# Reshaping a minibinder for the Emalynvirus head-to-tail stopper

The starting design is an 80-residue minibinder that lays its third strand along an edge strand of its target, the head-to-tail stopper of Emalynvirus. Its third helix rests against the neighbouring sheet. Every structure here is computed, and every verdict on binding comes from a prediction of the interface, not a measurement.

Target: MNVAVRYHKKEFLGLGGPEEYKEVNEVIAVYRDVPREMIPPSGEAILVEDTAYIIAGQLWDLKGHNVTLEVE

Starting design: NRERERILRGIRSAEFREEGDNIILTIEYEDPETGRRAIIVFKVPKELLELPEEELEEFAEEFFGPFSDEFEEFIRRRRQ

The two are predicted to dock like this:
């Protein structure tokens, strides 16, 4: 399985308040050829470059052999 | 006539660039119904381009959503 670790962040831009915003979608890590049984479930932590992130969700795309771990 | 179509109508610009080990898509967006403006950024590692074409296309559809065509165009141009 290909595993992507995804971080999502929304910031409101200073002058406009909530009427103007910046939304960032970042893949912070990609792991290839990961055995399916090694993929951690939601609620567990994953370590990326010495930082621990909590897995808030998983998106499974079986067509592409992809799992996206949504972290916070 | 879906949320996808509404989103596409709001795109004012879309630019891909390479920055370090990443590819960054920056979209300037204005919601056609409310006038709200956004800067939408997608950031992916260049390592992703090593995926087989089929897997890359499926990832792009999932990750970029309505902007996947712009990503695929960028990759095609980069390979020339």
């Amino acid at each position: 399985m290909n595993v992507a670790v995804r971080y999502h962040k929304k910031e409101f831009l200073g002058l406009g308040g909530p009427e103007e915003y910046k939304e960032v979608n970042e893949v912070i890590a990609v792991y290839r050829d990961v055995p399916r049984e090694m993929i951690p479930p939601s609620g567990e932590a994953i370590l990326v470059e010495d930082t621990a992130y909590i897995i808030a969700g998983q998106l499974w795309d079986l067509k592409g052999h992809n799992v996206t771990l949504e972290v916070e | 006539n879906r949320e996808r179509e509404r989103i596409l109508r709001g795109i004012r610009s879309a630019e891909f660039r390479e920055e370090g080990d990443n590819i960054i898509l920056t979209i300037e967006y204005e919601d056609p119904e409310t006038g709200r403006r956004a800067i939408i950024v997608f950031k992916v590692p260049k390592e992703l381009l090593e995926l087989p074409e089929e897997e890359l296309e499926e990832f792009a559809e999932e990750f970029f959503g309505p902007f996947s065509d712009e990503f695929e165009e960028f990759i095609r141009r980069r390979r020339q």

The binder's Arg37, Ile39, Val41 and Lys43 form a ladder of backbone hydrogen bonds with the target's strand from Glu19 to Val27. Each step edits the current lead, initially this design, and is judged against it.

## The paired strand and the helix after it

Does the fit improve with tryptophan in place of Phe42 and arginine in place of Leu48? No, predicted binding is far worse. Phe42, on the paired strand, packs against the target's Asn25, while Leu48, in the second helix, grazes the target's Val30. The variant has no reliable pose, so added bulk and charge are only suspects.

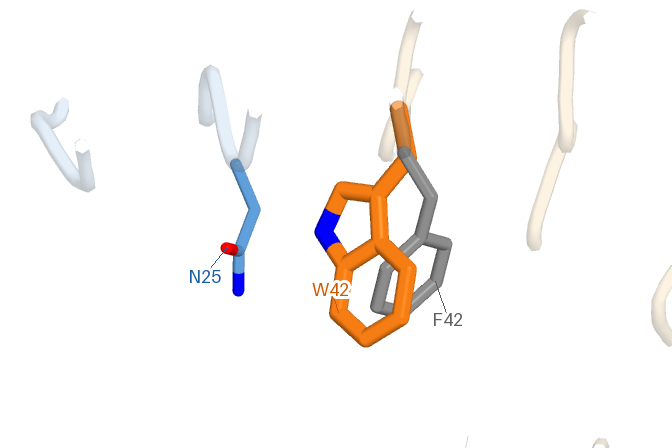
Tryptophan in place of Phe42 beside the target's Asn25, with the old side chain gray, the new one orange and target residues blue. Each close-up shows one of several predicted models, with close polar atoms joined by dashes; the description keeps to bonds found in a majority of the models.

Is the binder weaker with arginine in place of Lys43 and isoleucine in place of Leu48? Yes, it is predicted to bind worse. Lys43 belongs to the ladder and forms a salt bridge with the target's Glu26. Both edits look conservative, yet the model cannot place the variant with confidence, leaving the cause open.

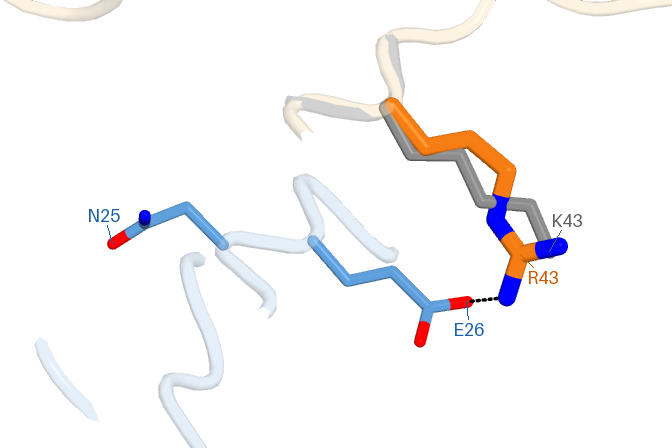
Arginine in place of Lys43, with the target's Asn25 and Glu26.

## The third helix and the target's sheet

Is binding lost with aspartate in place of Glu58 and glutamine in place of Phe63? No, the prediction shows a gain, and both edits are kept. Phe63 lies against the target's Arg6, Asn25 and Val27, whereas glutamine hydrogen-bonds to the target's Arg6 and Thr68. Asp58, like its predecessor, sits near the like charge of the target's Asp61. An amide plausibly suits this partly polar patch better than a ring, though the edits are not separated.

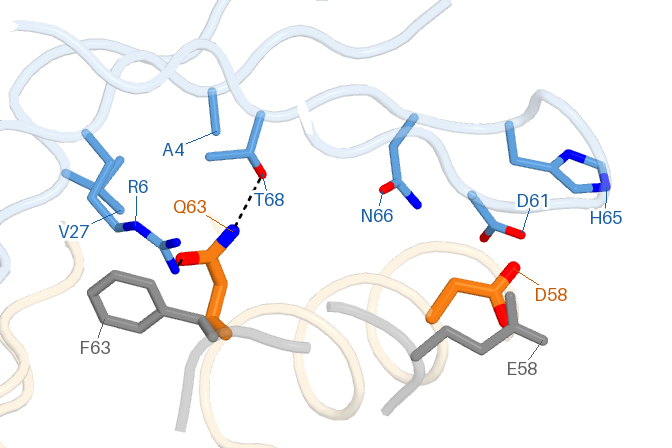
Glutamine in place of Phe63 and aspartate in place of Glu58, near the target's Arg6, Asp61 and Thr68.

Can valine in place of Ile40 and lysine in place of Glu62 match the current lead? Yes, the prediction is about level, and the lead stays. Either strand residue at 40 only brushes the target. Lys62 gains a salt bridge to the target's Asp61 but gives up glutamate's hydrogen bonds to the target's Thr68, perhaps an even trade.

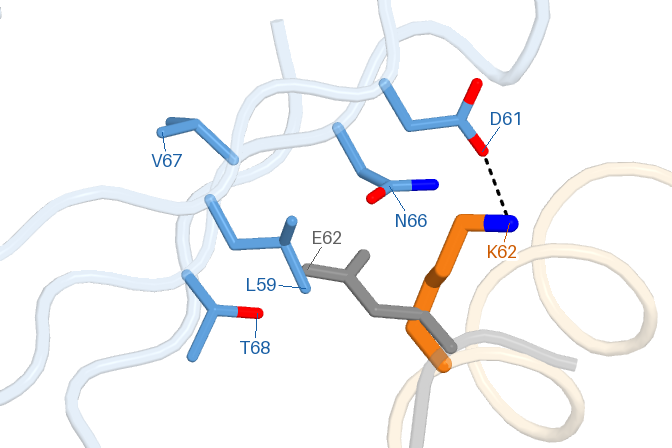
Lysine in place of Glu62, near the target's Leu59, Asp61 and Thr68.

Do phenylalanine in place of Leu51 and glutamine in place of Glu62 improve complementarity? Yes, modelled binding improves, and both are carried forward. In the loop before the helix, Phe51 covers the target's Val30 as well as Arg32, which leucine already reaches. Gln62 keeps a hydrogen bond to the target's Thr68 and adds one to the backbone of the target's Leu59. The binder's Glu55 also gains a salt bridge to the target's Arg32. Broader packing and less negative charge near the target's Asp61 may both help.

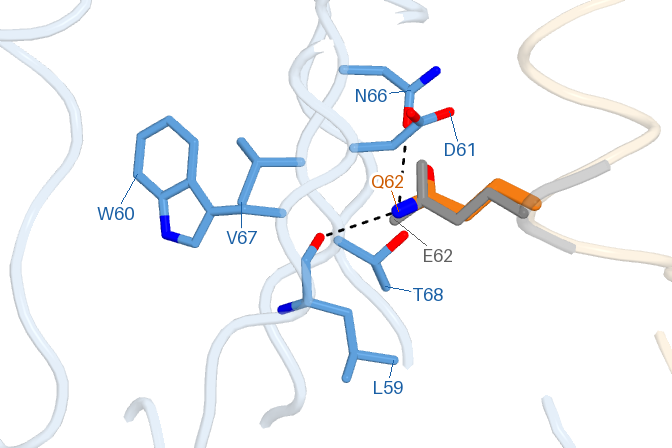
Glutamine in place of Glu62, with the target's Leu59, Asp61 and Thr68.

## The strand's near end and the flanking contacts

Does the design bind worse with phenylalanine in place of Ile39 and glutamate in place of Asp58? Yes, according to the prediction. Phe39 keeps its backbone bonds but loses isoleucine's packing against the target's Lys22. Asp58 now rests on the target's Gly64; the longer glutamate hydrogen-bonds to the target's His65 and Asn66 but approaches its negative Asp61. Either lost packing or repulsion could be responsible.

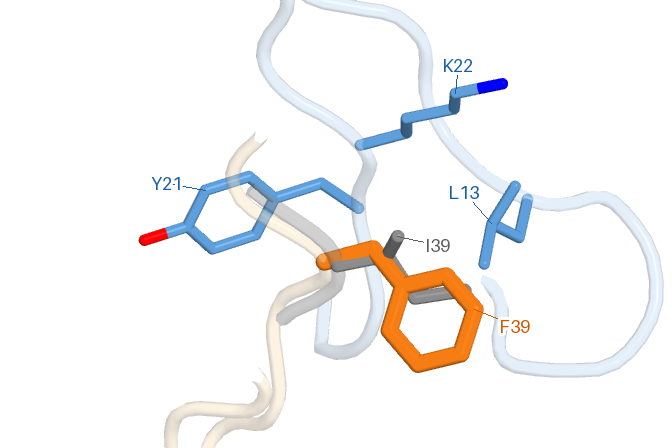
Phenylalanine in place of Ile39, near the target's Leu13, Tyr21 and Lys22.

Is binding lost with alanine in place of Arg37, tyrosine in place of Glu47, isoleucine in place of Pro52 and leucine in place of Glu55? Yes, predicted binding declines steeply. The edits remove salt bridges to the target's Glu20 and Arg32 and replace residues packed against its Val30 and Arg32. No dependable pose emerges to show which change matters.

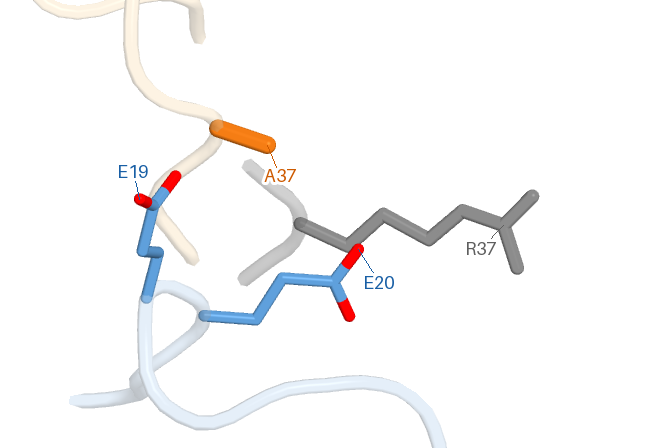
Alanine in place of Arg37, with the target's Glu19 and Glu20.

Do lysine in place of Ala38 and asparagine in place of Ile39 keep pace with the current lead? Yes, they roughly match it in the prediction, without replacing it. Lys38 exchanges alanine's contact with the target's Tyr21 for a salt bridge to its Glu23. Asn39 preserves both the backbone bonds and the packing on the target's Lys22, suggesting that this position need not be hydrophobic.

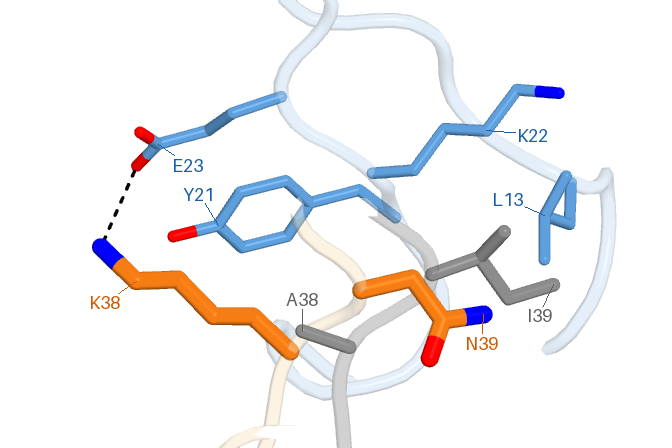
Asparagine in place of Ile39 and lysine in place of Ala38, near the target's Tyr21, Lys22 and Glu23.

## The second strand and its surroundings

Is the interface improved by lysine in place of Asn22, leucine in place of both Glu70 and Glu72, and valine in place of Ile75? Yes, computed binding improves, and all four edits join the lead. On the binder's second strand, Asn22 makes no steady contact, but lysine reaches the target's Glu26 with a salt bridge and hydrogen-bonds to the backbone of its Val27. That is the visible explanation. The other edits lie in the fourth helix, without steady target contact, although removing two acids might help indirectly.

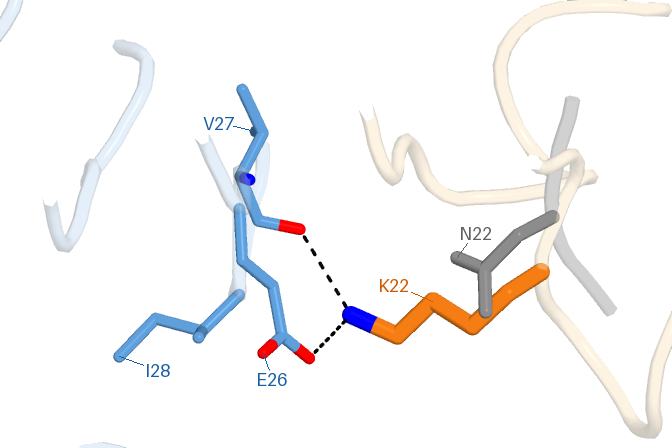
Lysine in place of Asn22, with the target's Glu26, Val27 and Ile28.

Is the binder poorer with tryptophan in place of Lys22, leucine in place of Ala38, aspartate in place of Ile39 and leucine in place of Gln63? Yes, its predicted binding is much worse. Trp22 leans on the target's Ile28 but loses both of lysine's polar links. Leu38 shifts to the target's Glu23, and Asp39 retains isoleucine's contacts. Leu63 still touches the target's Val27 but cannot hydrogen-bond to its Arg6 or Thr68. Nonpolar contact seems a poor substitute for these polar bonds.

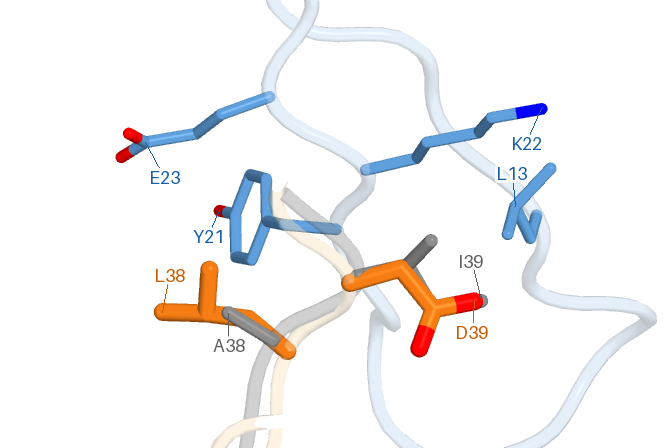
Aspartate in place of Ile39 and leucine in place of Ala38, near the target's Tyr21, Lys22 and Glu23.

## Along the strand and across the helix

Is binding lost with glutamine in place of Ile40 and tyrosine in place of Glu55? No, it is predicted to hold about steady, and the lead is unchanged. Position 40 again hardly meets the target. Glu55 hydrogen-bonds to the target's Asn2 and pairs with its Arg32; tyrosine packs against both, which may compensate.

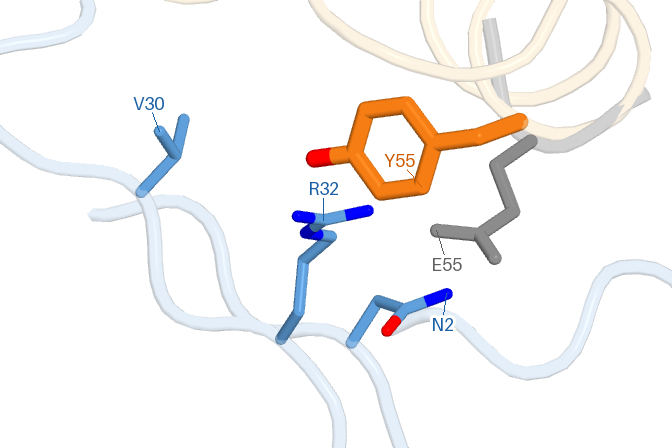
Tyrosine in place of Glu55, with the target's Asn2, Val30 and Arg32.

Does a variant with phenylalanine in place of Ile39 and asparagine in place of Glu55 measure up to the current lead? No, it falls short in the prediction. Phe39 once more loses the packing on the target's Lys22, while the shorter, neutral Asn55 scarcely reaches the target's Asn2 and Arg32. Both losses may contribute.

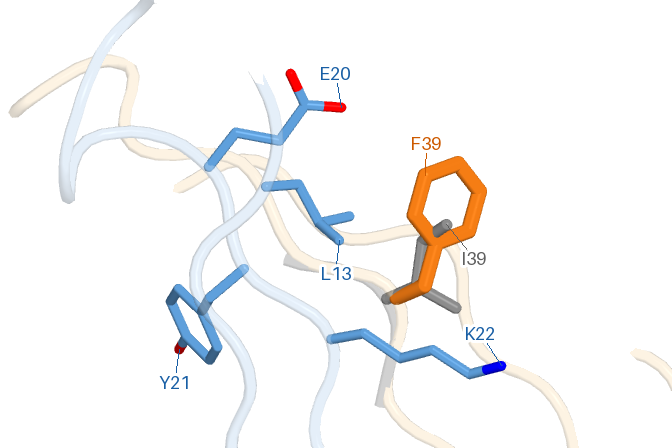
Phenylalanine in place of Ile39, among the target's Glu20, Tyr21 and Lys22.

Does the strand fit better with serine in place of Arg37, valine in place of Ile40, and leucine in place of both Phe42 and Pro45? No, modelled binding worsens greatly. Ser37 loses arginine's backbone bonds and its salt bridge to the target's Glu20. Val40 and Leu42 keep similar contacts, but Leu45 moves from the target's Val27 and Val30 to its Ile28 and Ala29. Disturbing both ends of the strand together may be too costly.

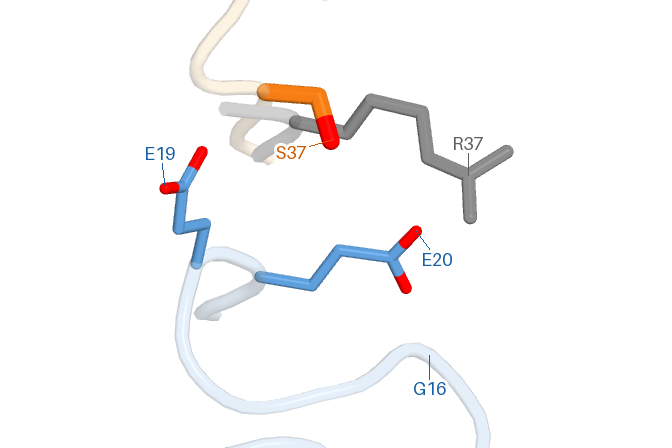
Serine in place of Arg37, near the target's Gly16, Glu19 and Glu20.

Is the binder weaker with leucine in place of Arg37, tyrosine in place of Val44, and threonine in place of both Phe51 and Asp58? Yes, far weaker by prediction. The original residues touch the target's Glu20, Val27, Val30 and Gly64, among others, so the edits span much of the interface. With no trustworthy pose, the loss cannot be pinned on any one.

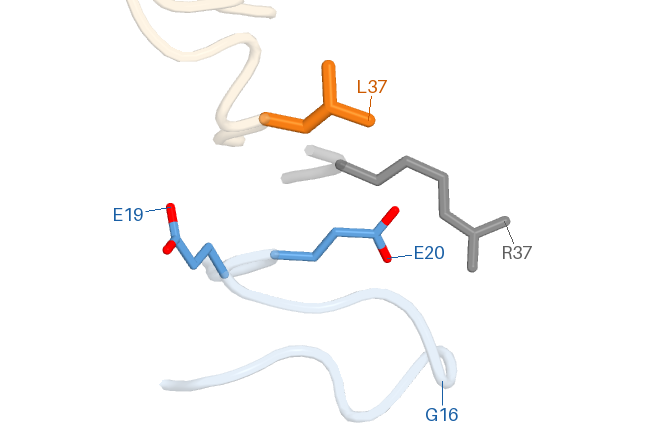
Leucine in place of Arg37, near the target's Gly16, Glu19 and Glu20.

Is binding lost with arginine in place of Glu47 and methionine in place of Gln63? Yes, computed binding drops sharply. Arg47 keeps the contact with the target's Val30, though it reverses a charge. Met63 still packs on the target's Val27 but forfeits the hydrogen bonds to its Arg6 and Thr68, the likelier cause.

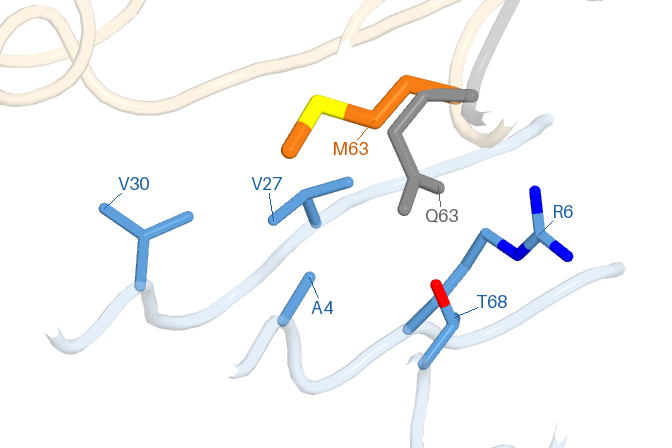
Methionine in place of Gln63, with the target's Arg6, Val27 and Thr68.

Can glutamine in place of Arg37 and leucine in place of Phe59 equal the current lead? Yes, the prediction is about the same, and the lead stands. Gln37 loses the salt bridge and backbone bonds, while the binder's Leu59 leaves the target's Ala4 and Val30 for its Asn66. The binder's Gln62 gains a hydrogen bond involving backbone with the target's Arg6. The contacts hardly explain the tie, but Arg37 appears dispensable here, so its removal alone need not explain the earlier losses.

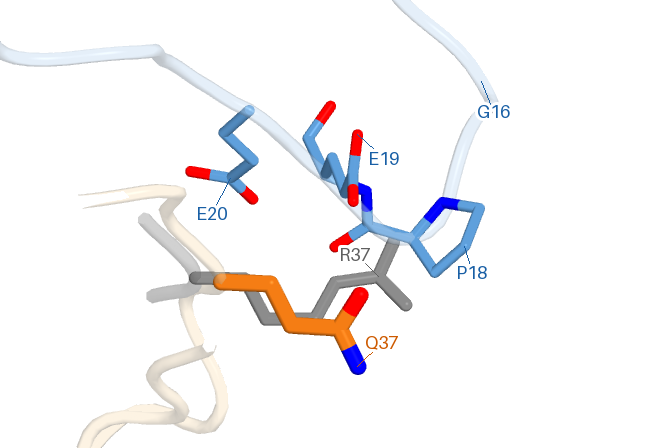
Glutamine in place of Arg37, near the target's Pro18, Glu19 and Glu20.

Do alanine in place of Asp58 and phenylalanine in place of Gln63 improve complementarity? No, predicted binding worsens. Ala58 still rests on the target's Gly64. Phe63 packs broadly against the target's Arg6 and Asn25 through Val27, but glutamine's hydrogen bonds vanish, as does the bond from the binder's Gln62 to the target's Thr68. Again, packing seems not to repay the lost polar bonds.

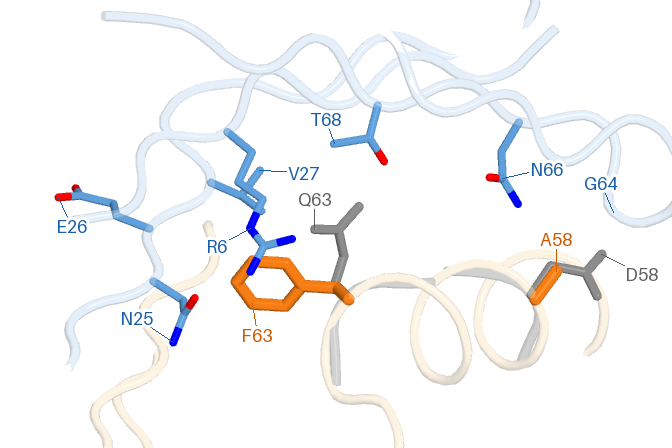
Phenylalanine in place of Gln63 and alanine in place of Asp58, near the target's Arg6, Val27, Gly64 and Thr68.

## The whole interface

The best design overall carries Lys22, Phe51, Asp58, Gln62, Gln63, Leu70, Leu72 and Val75. It has a confidently modelled interface and is predicted to bind far better than the start.

Final design: NRERERILRGIRSAEFREEGDKIILTIEYEDPETGRRAIIVFKVPKELLEFPEEELEDFAEQQFGPFSDLFLEFVRRRRQ

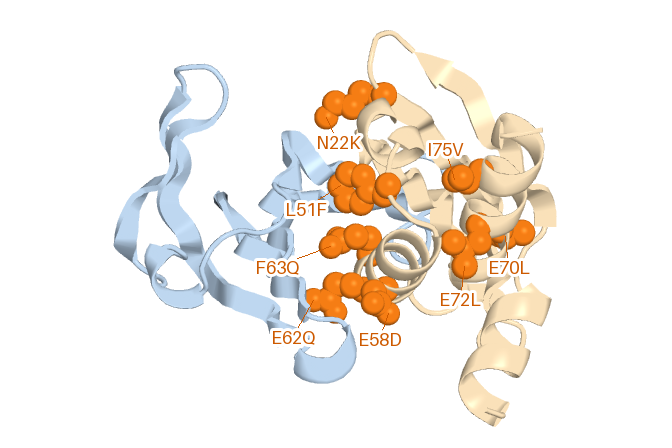
The final complex, with the target pale blue, the binder pale orange and side chains that differ from the start as orange spheres.

The predictions favor a binder that pairs its backbone with the target's edge strand, notably through positions 39, 41 and 43, and offers a lysine at 22 to the target's Glu26. They favor nonpolar cover for the target's Val27 and Val30, supplied by the binder's Val44, Pro45 and Phe51. On the helix they favor glutamines at 62 and 63, hydrogen-bonding to the target's Thr68 and Arg6, a short aspartate at 58, and a residue at 55 long enough to reach the target's Arg32.

Position 40 appears tolerant, and 39 accepts isoleucine or asparagine. Because edits always come in groups, the warnings are inferences: avoid a nonpolar side chain at 63, phenylalanine at 39, and disrupting several established contacts at once.